Mutating a minibinder against a phage tail assembly protein

The surface that this binder covered lay on a phage tail assembly protein from Pseudomonadaceae. It took in a glycine-containing loop near the start of the chain, several helical segments bearing nonpolar and acidic side chains, and a proline-rich loop near the end. The binder was a helical protein of 80 residues that met this surface with its first two helices.

Target sequence: MTSDFLAGLGLSEAERGRIQDLGDSLRVTLLAPITYRHSKLEGERTLTELSLVKTLKGKHLKAMDQAGSGGIAQSLALVGALAGVPAQAMDELDARDMEVVLAVVEPFLPKPRRTGMS

Starting binder sequence: SARQRYQDIVRFLASVFLLRLRRGADEYPTASPGEARDILRRGRNLTAMIRDHIAMLRASGASTRDEEAELAELIGRLSQ

Predicted starting complex, target first:
Amino acid sequence: MTSDFLAGLGLSEAERGRIQDLGDSLRVTLLAPITYRHSKLEGERTLTELSLVKTLKGKHLKAMDQAGSGGIAQSLALVGALAGVPAQAMDELDARDMEVVLAVVEPFLPKPRRTGMS
Amino acid sequence: SARQRYQDIVRFLASVFLLRLRRGADEYPTASPGEARDILRRGRNLTAMIRDHIAMLRASGASTRDEEAELAELIGRLSQ
């Protein structure tokens, strides 16, 4: 069921067990659910999982580019955009869950071609 | 620039992978045989990812001295 594309990411067995490959997205079950205030009108929302789309689009890159400087802020913005979750909610993510989420997002990042190998 | 922001993400990811490798190195001396085998397996994967990210940074002209030094330290710890 789960593709072994995850095998090279340095994940523990327990961490891999929290990841489901749904085809077009990855579902990551959180160790620590995120609770955040969506708006004054709607009160708090709680997320027990993140569903990360596998296709990087211009809007995801734009969200990353509009974040503050620094890799942490840009990474959180990218993850939030891929999950369809407000950037403020990403501030509530447990560091252990962040590590797993960043590991699974890494293969989706646009990377330079390896043209300088020779 | 877009190139510089991409480099920032690559450096940050390398730092996350180094943190995870360090955690394994810290746990390794007291790990059971099964846990030690898993630490070394994950460590090999993390090392490869870190090297790829260091190579991307170096190819772009970014300094990689700190990342290289930490990687070498951790590899040494896990080789004992």
């Amino acid at each position: 069921m789960t593709s072994d594309f995850l095998a090279g990411l340095g994940l523990s067995e327990a961490e891999r067990g929290r990841i489901q490959d749904l085809g077009d997205s990855l579902r990551v079950t959180l160790l620590a659910p995120i609770t955040y205030r969506h708006s004054k009108l709607e009160g708090e929302r709680t997320l027990t999982e993140l569903s990360l789309v596998k296709t990087l689009k211009g809007k995801h890159l734009k969200a990353m580019d509009q974040a503050g400087s620094g890799g942490i802020a840009q990474s959180l913005a990218l993850v939030g955009a891929l999950a369809g979750v407000p950037a403020q909610a990403m501030d509530e993510l447990d560091a252990r869950d962040m590590e797993v989420v960043l590991a699974v997002v890494e293969p989706f990042l646009p990377k330079p071609r390896r043209t300088g190998m020779s | 620039s877009a190139r510089q922001r991409y480099q920032d993400i690559v450096r940050f990811l390398a730092s996350v992978f180094l943190l995870r490798l360090r955690r394994g190195a810290d746990e390794y001396p007291t790990a059971s045989p099964g846990e030690a085998r898993d630490i070394l397996r994950r460590g090999r994967n993390l090392t490869a990812m870190i090297r790829d990210h260091i190579a991307m940074l170096r190819a772009s002209g970014a300094s990689t001295r700190d990342e290289e030094a930490e990687l070498a330290e951790l590899i040494g710890r896990l080789s004992q």

All structures and outcomes here were computed from a model, and none was verified by experiment. Each candidate added several mutations to the template, meaning the best binder so far, so an outcome belonged to the whole set.

The first candidate carried I9S, L46T and M49H, and predicted binding was greatly reduced. In the template, I9 on the first helix lay against target M64 and Q74, while L46 and M49 on the second covered target G10 and L9. The candidate could not be placed reliably, so its contacts were unknown. Making these nonpolar side chains more polar may have weakened the packing of both helices.

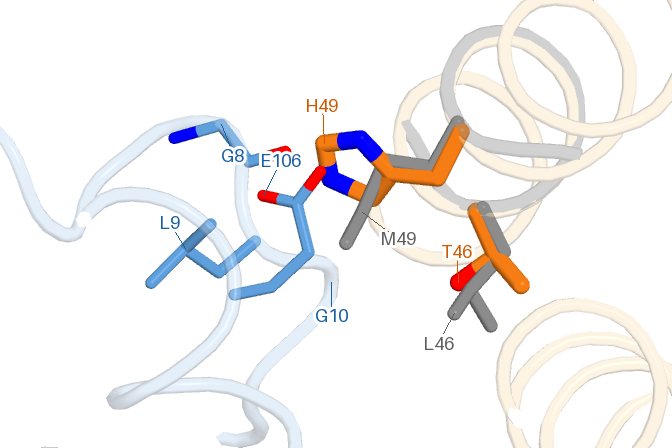
Binder M49H and L46T, overlaid on the template near target G8, L9, G10 and E106, with old side chains gray, new ones orange and target residues blue. The close-ups each come from a single predicted structure, whose polar contacts are dashed; only those that persist from model to model count as bonds in the text.

The combination of R5K, D8S, F17N and H53Y was strongly disfavored by the calculation. Binder R5 had formed a salt bridge with target D65, and binder D8 had only grazed the surface. Target E106 had rested against binder F17 and hydrogen bonded to binder H53. No dependable arrangement emerged, perhaps because both of these partners of E106 changed together.

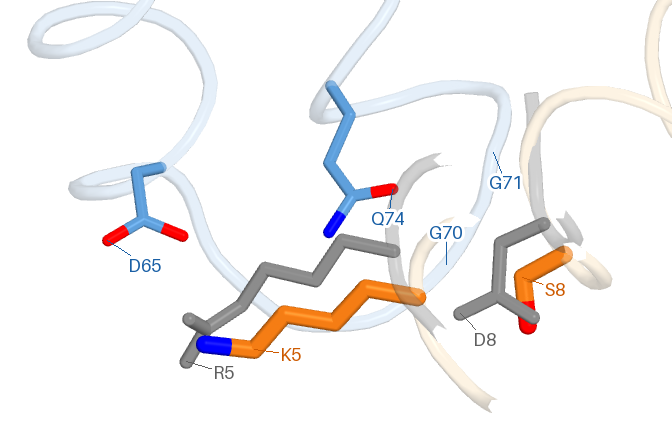
Binder R5K and D8S, overlaid on the template near target D65, G70, G71 and Q74.

I9M, R23N and M56Q were predicted to be very harmful. Asparagine could not keep the salt bridge from binder R23 to target E99, and the other mutations altered side chains resting on target M64, Q74 and P112. The lost charge was a plausible cause, though the modelled complex was too uncertain to tell.

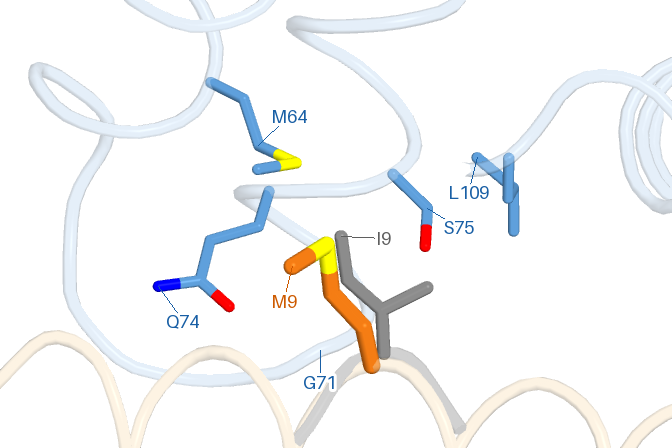
Binder I9M, overlaid on the template near target M64, Q74, S75 and L109.

Next came F12L, L13A, N45E and M56I, which were expected to hurt. Binder L12 still met target G71, I72 and S75, but neither it nor A13 reached target L102 as their predecessors had. Binder E45 hydrogen bonded to the target backbone at G10 instead of A7, and binder I56 stayed on target P112. Binder R5 and I9 also slipped off target Q74, suggesting that the smaller side chains seated the first helix less snugly.

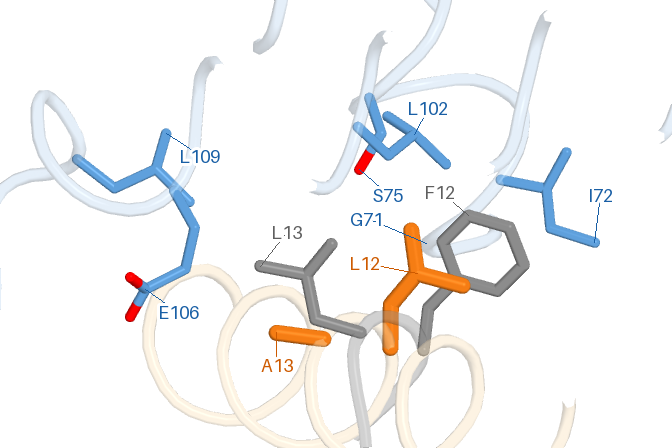
Binder F12L and L13A beside target G71, I72, S75 and L102.

With S32D, H53R and E67D, predicted binding was sharply reduced. Of the replaced residues, only H53 had touched the target steadily, through packing and a hydrogen bond with target E106. Arginine might seem a natural partner for glutamate, yet the model found no convincing placement, and the contacts did not explain why.

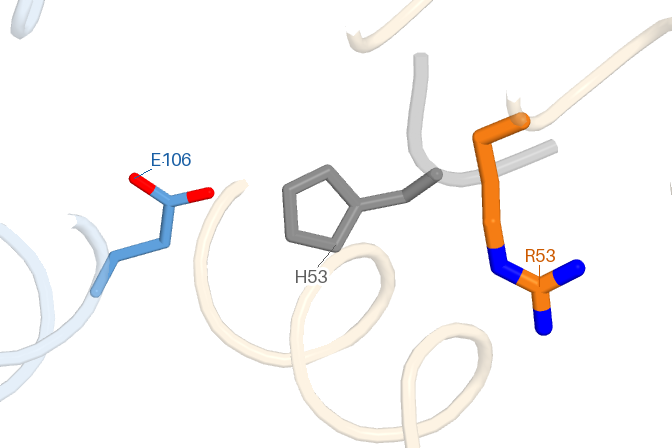
Binder H53R, overlaid on the template near target E106.

The candidate with R5K, N45H and H53K was favored by the calculation and became the template. Binder K5 traded the salt bridge with target D65 for hydrogen bonds to the backbone of target D65 and A67. Binder H45 kept the asparagine's contacts with target A7 and G8. Binder K53 formed a salt bridge with target E106, despite lying near the positive target K111, and binder D52 now paired with K111 while sitting near E106. These complementary pairs may have outweighed the repulsion between like charges.

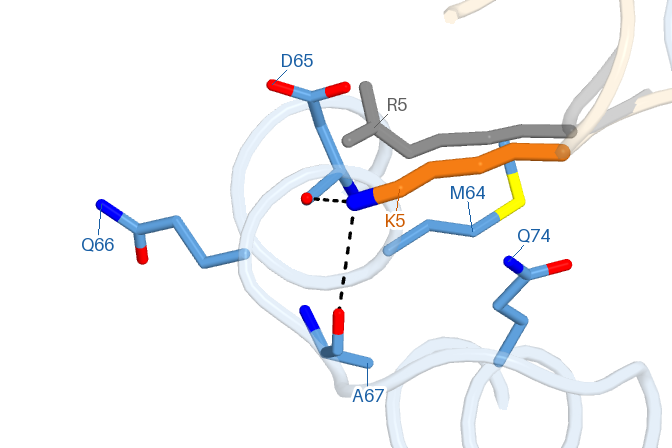
Binder R5K beside target D65, A67 and Q74.

On this template, K5N, I9Y, F17H and M49V were expected to hurt badly. The binder shifted, and its N5 lacked the lysine's bonds to target D65 and A67. Binder Y9 kept the isoleucine's contacts and added target L109, but binder H17 and V49 merely brushed target E106, giving up the packing on target A103 and L9. Binder Y6 also lost its hold on target P110. Together these losses probably exceeded any gain from the ring.

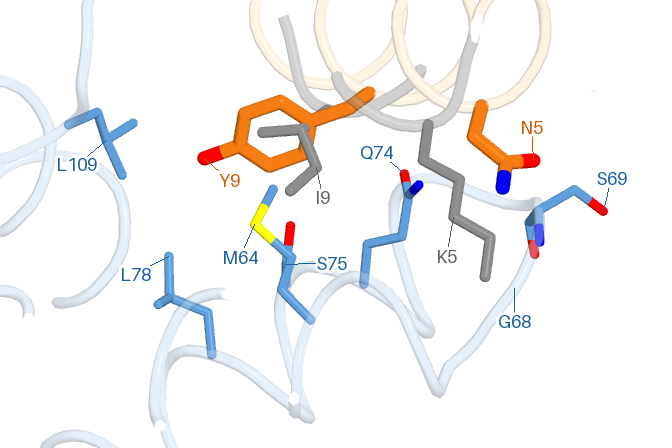
Binder I9Y and K5N beside target M64, Q74, S75 and L109.

A2S, I9F and P33E improved predicted binding, and all three were carried forward. Where binder I9 had met target M64 and Q74, F9 also reached target S75, L78 and L109. Binder S2 gained a hydrogen bond to target D65, position 33 stayed clear of the target, and binder Y6 and L13 lost some packing. A large nonpolar ring plausibly filled this methionine- and leucine-lined patch better, although it was never tested alone.

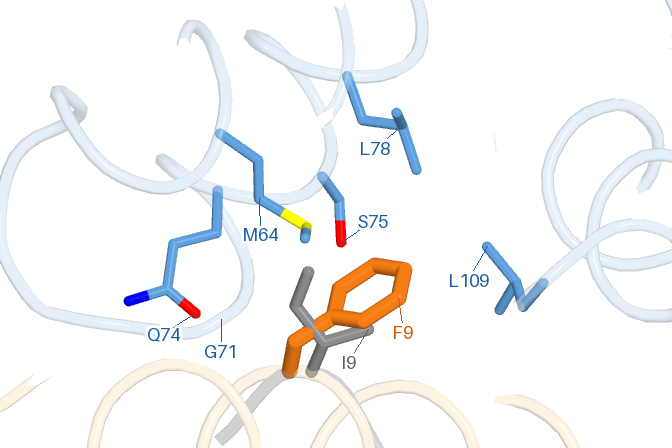
Binder I9F among target M64, Q74, S75, L78 and L109.

F12Y, F17Y and R41P were predicted to be harmless but brought no gain, so the template stayed. Binder Y12 kept the phenylalanine's contacts, while Y17 left target A103 and hydrogen bonded to target E106. Proline removed the faint touch of binder R41 on target L11, and some contacts elsewhere lapsed. Positions 12 and 17 apparently tolerated an added hydroxyl when the ring remained.

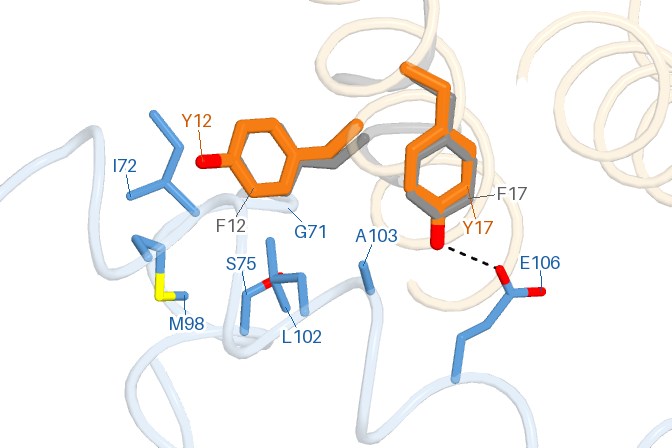
Binder F12Y and F17Y beside target I72, S75, L102, A103 and E106.

The calculation heavily disfavored L13M, R20V, L46R and M56N. Binder R20 had made salt bridges with target E15 and E99 and a hydrogen bond to the backbone of target G10, whereas V20 hardly reached E99. Binder R46 and N56 lost touch with target G10 and P112, and the binder moved, although its M13 added target L109. A short, uncharged valine presumably could not link separate parts of the target as arginine had.

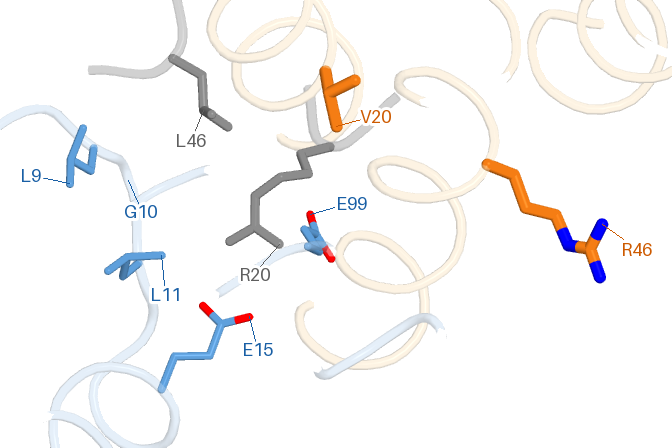
Binder R20V and L46R near target G10, L11, E15 and E99.

A candidate bearing R20K, R42Y and M56L had much reduced predicted binding, and no trustworthy complex was obtained. Lysine kept the charge of binder R20 but lacked the broad guanidinium group that can engage several partners at once. That may have mattered, but so may replacing binder R42, which had lain along target G10, L11 and S12, or binder M56, which had met target P112.

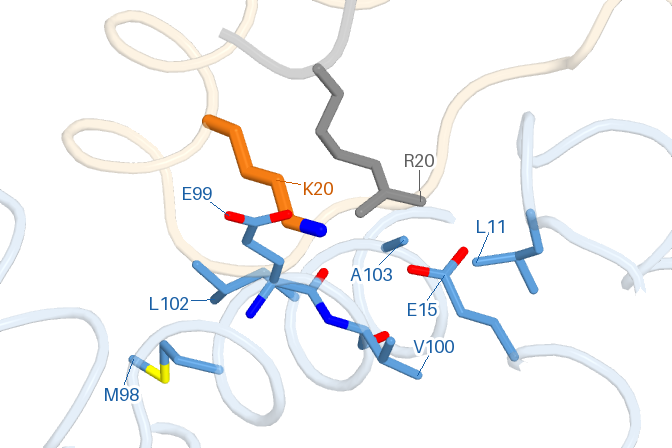
Binder R20K, overlaid on the template near target L11, E15 and E99.

F12Q, V16K, L46T and A59W were predicted to be highly harmful, and the binder's position was left unresolved. Binder F12 had covered target G71, I72, S75 and L102, binder V16 and L46 had met target E99 and G10, and binder A59 had no lasting contact. The loss of nonpolar surface was a likely cause, which a lysine introduced near E99 did not appear to offset.

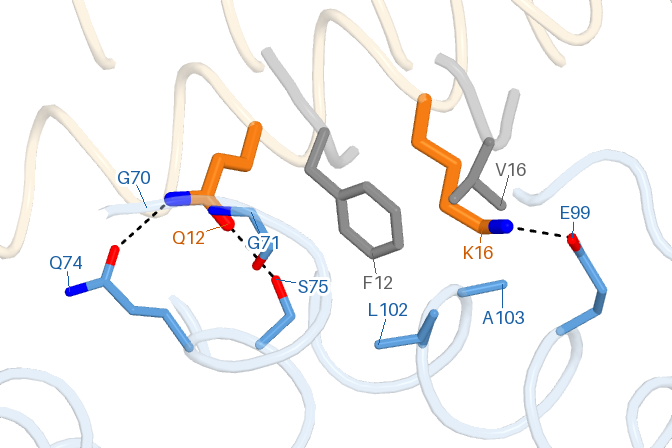
Binder F12Q and V16K near target G71, S75, E99 and L102.

D8E, D38E, L40R and M56E were predicted to be helpful, and this candidate became the template. Binder D8 had only skimmed the target, but E8, longer by one carbon, hydrogen bonded to the backbone of target G70. Binder positions 38 and 40 made no steady contact before or after. Binder E56 left target P112, which binder Y6 now touched, and sat near the like-charged target E106. Binder S2 lost its hydrogen bond, and F9 no longer reached target L78. The new backbone bond may have contributed, but these mixed changes only partly explained the gain.

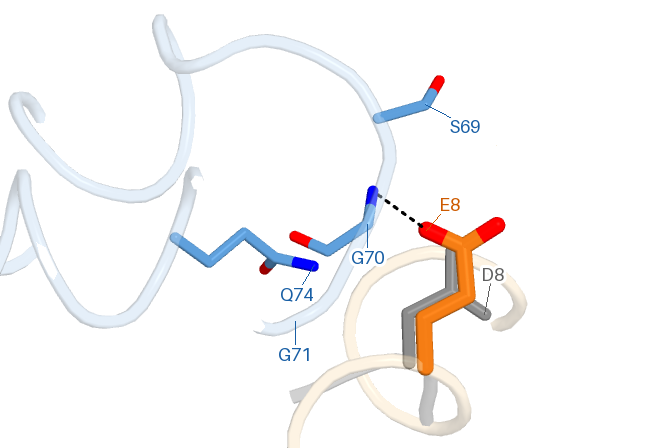
Binder D8E beside target S69, G70, G71 and Q74.

Predicted binding was severely reduced by F9M, R41T, L46I and K53R. The binder was displaced, and none of the new side chains held a steady contact. Gone were the packing of binder F9 and L46, the bond from binder R41 to the backbone of target L11, and the salt bridge from binder K53 to target E106. Three of the mutations preserved chemical class, which suggested that shape mattered too.

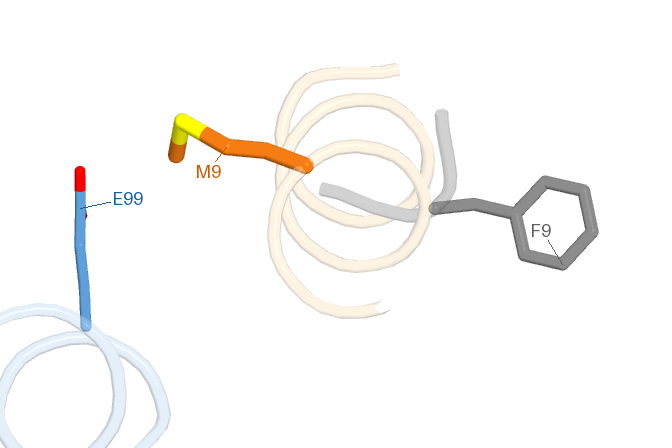
Binder F9M, with the template overlaid on the candidate and target E99 drawn.

The set F9S, F12Y and E56Q was expected to hurt greatly, and it yielded no credible placement. Glutamine removed a negative charge near target E106, and tyrosine at binder position 12 had been tolerated earlier. Suspicion therefore fell on serine, which was probably too small and polar to replace the ring against target M64, Q74, S75 and L109.

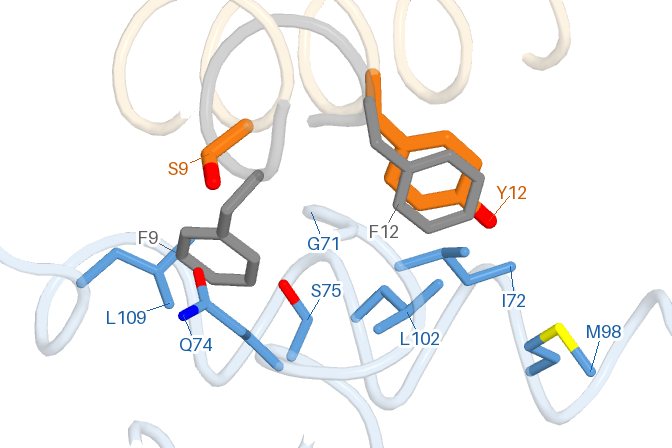
Binder F9S and F12Y near target I72, Q74, S75 and L109.

F9D, F12S, R23F and A59G were disfavored by a wide margin. They removed the rings lying on the target helix around S75, along with the salt bridge from binder R23 to target E99. The new contacts could not be established, but burying an aspartate among nonpolar side chains is generally costly and may have added to the damage.

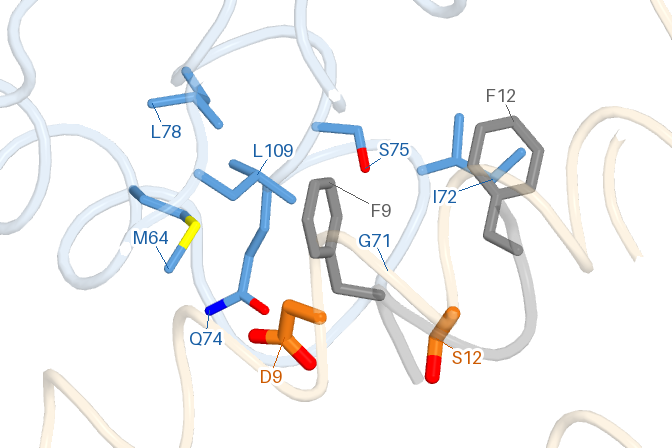
Binder F9D and F12S near target M64, I72, S75, L78 and L109.

For F9H, R42L and L46Y, predicted binding was greatly reduced, and the model settled on no clear arrangement. Histidine offered a smaller, more polar ring where binder F9 had met target M64 and L109. Binder R42 and L46 had both lain against target G10, where a bulky tyrosine may have prevented a close approach.

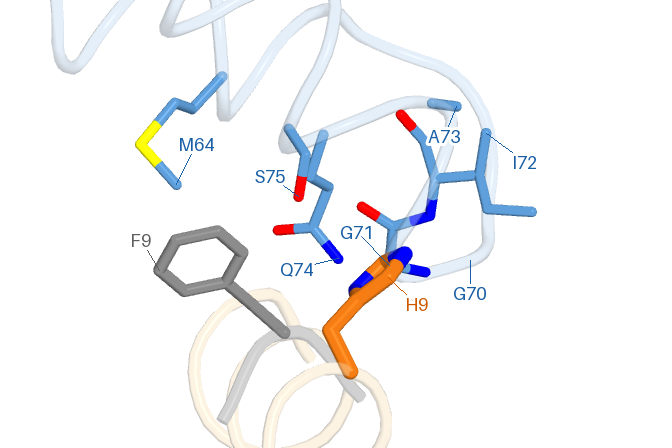
Binder F9H, overlaid on the template near target M64, G71, Q74 and S75.

K5R, R42N and H45L were predicted to be very harmful, with no reliable complex to inspect. Binder K5 had bonded to the backbone of target D65 and A67, though arginine had been accommodated there in the starting design. The likelier trouble lay along target A7 to S12, where leucine could not reproduce the histidine's hydrogen bond and asparagine offered less surface than binder R42.

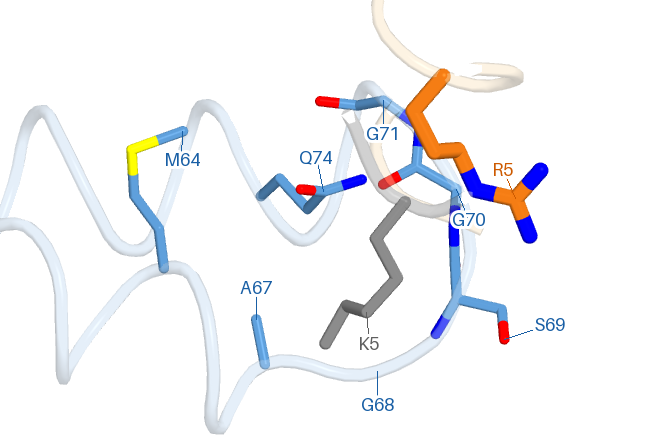
Binder K5R, overlaid on the template near target M64, A67 and Q74.

The best design overall was the template that combined R5K, N45H and H53K with A2S, I9F and P33E, and then with D8E, D38E, L40R and M56E. Its predicted binding was greatly improved over the start, and its interface was modelled with confidence.

Final binder sequence: SSRQKYQEFVRFLASVFLLRLRRGADEYPTASEGEAREIRRRGRHLTAMIRDKIAELRASGASTRDEEAELAELIGRLSQ

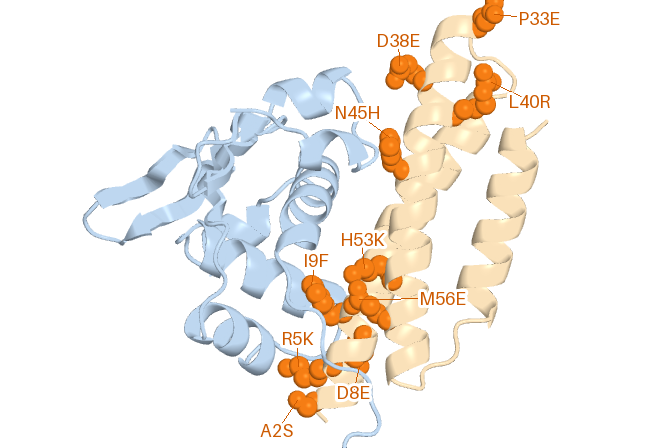
The whole final complex, with the target pale blue, the binder pale orange and side chains that differ from the start as orange spheres.

The predictions favored a binder with a nonpolar face on its first helix: phenylalanine at position 9 against target M64 and L109, aromatic rings at 12 and 17, and aliphatic side chains at 13 and 16. Around that face they favored positive partners for the target's glutamates, with binder R20 and R23 on target E99, R20 also on target E15, and binder K53 on target E106. Binder K5, E8, R41 and H45 supplied hydrogen bonds to the target backbone, while binder R42, L46 and M49 covered the loop around target G10.

The calculation disfavored candidates with small or polar side chains at binder position 9, without a ring at 12, or with replacements for R20, R23, R42, L46 or M49. Even mild exchanges, such as lysine at 20 or arginine at 53, appeared only in disfavored candidates. Because mutations always came in groups, these preferences remained inferences, but the predictions favored keeping both the shape and the chemistry of those side chains.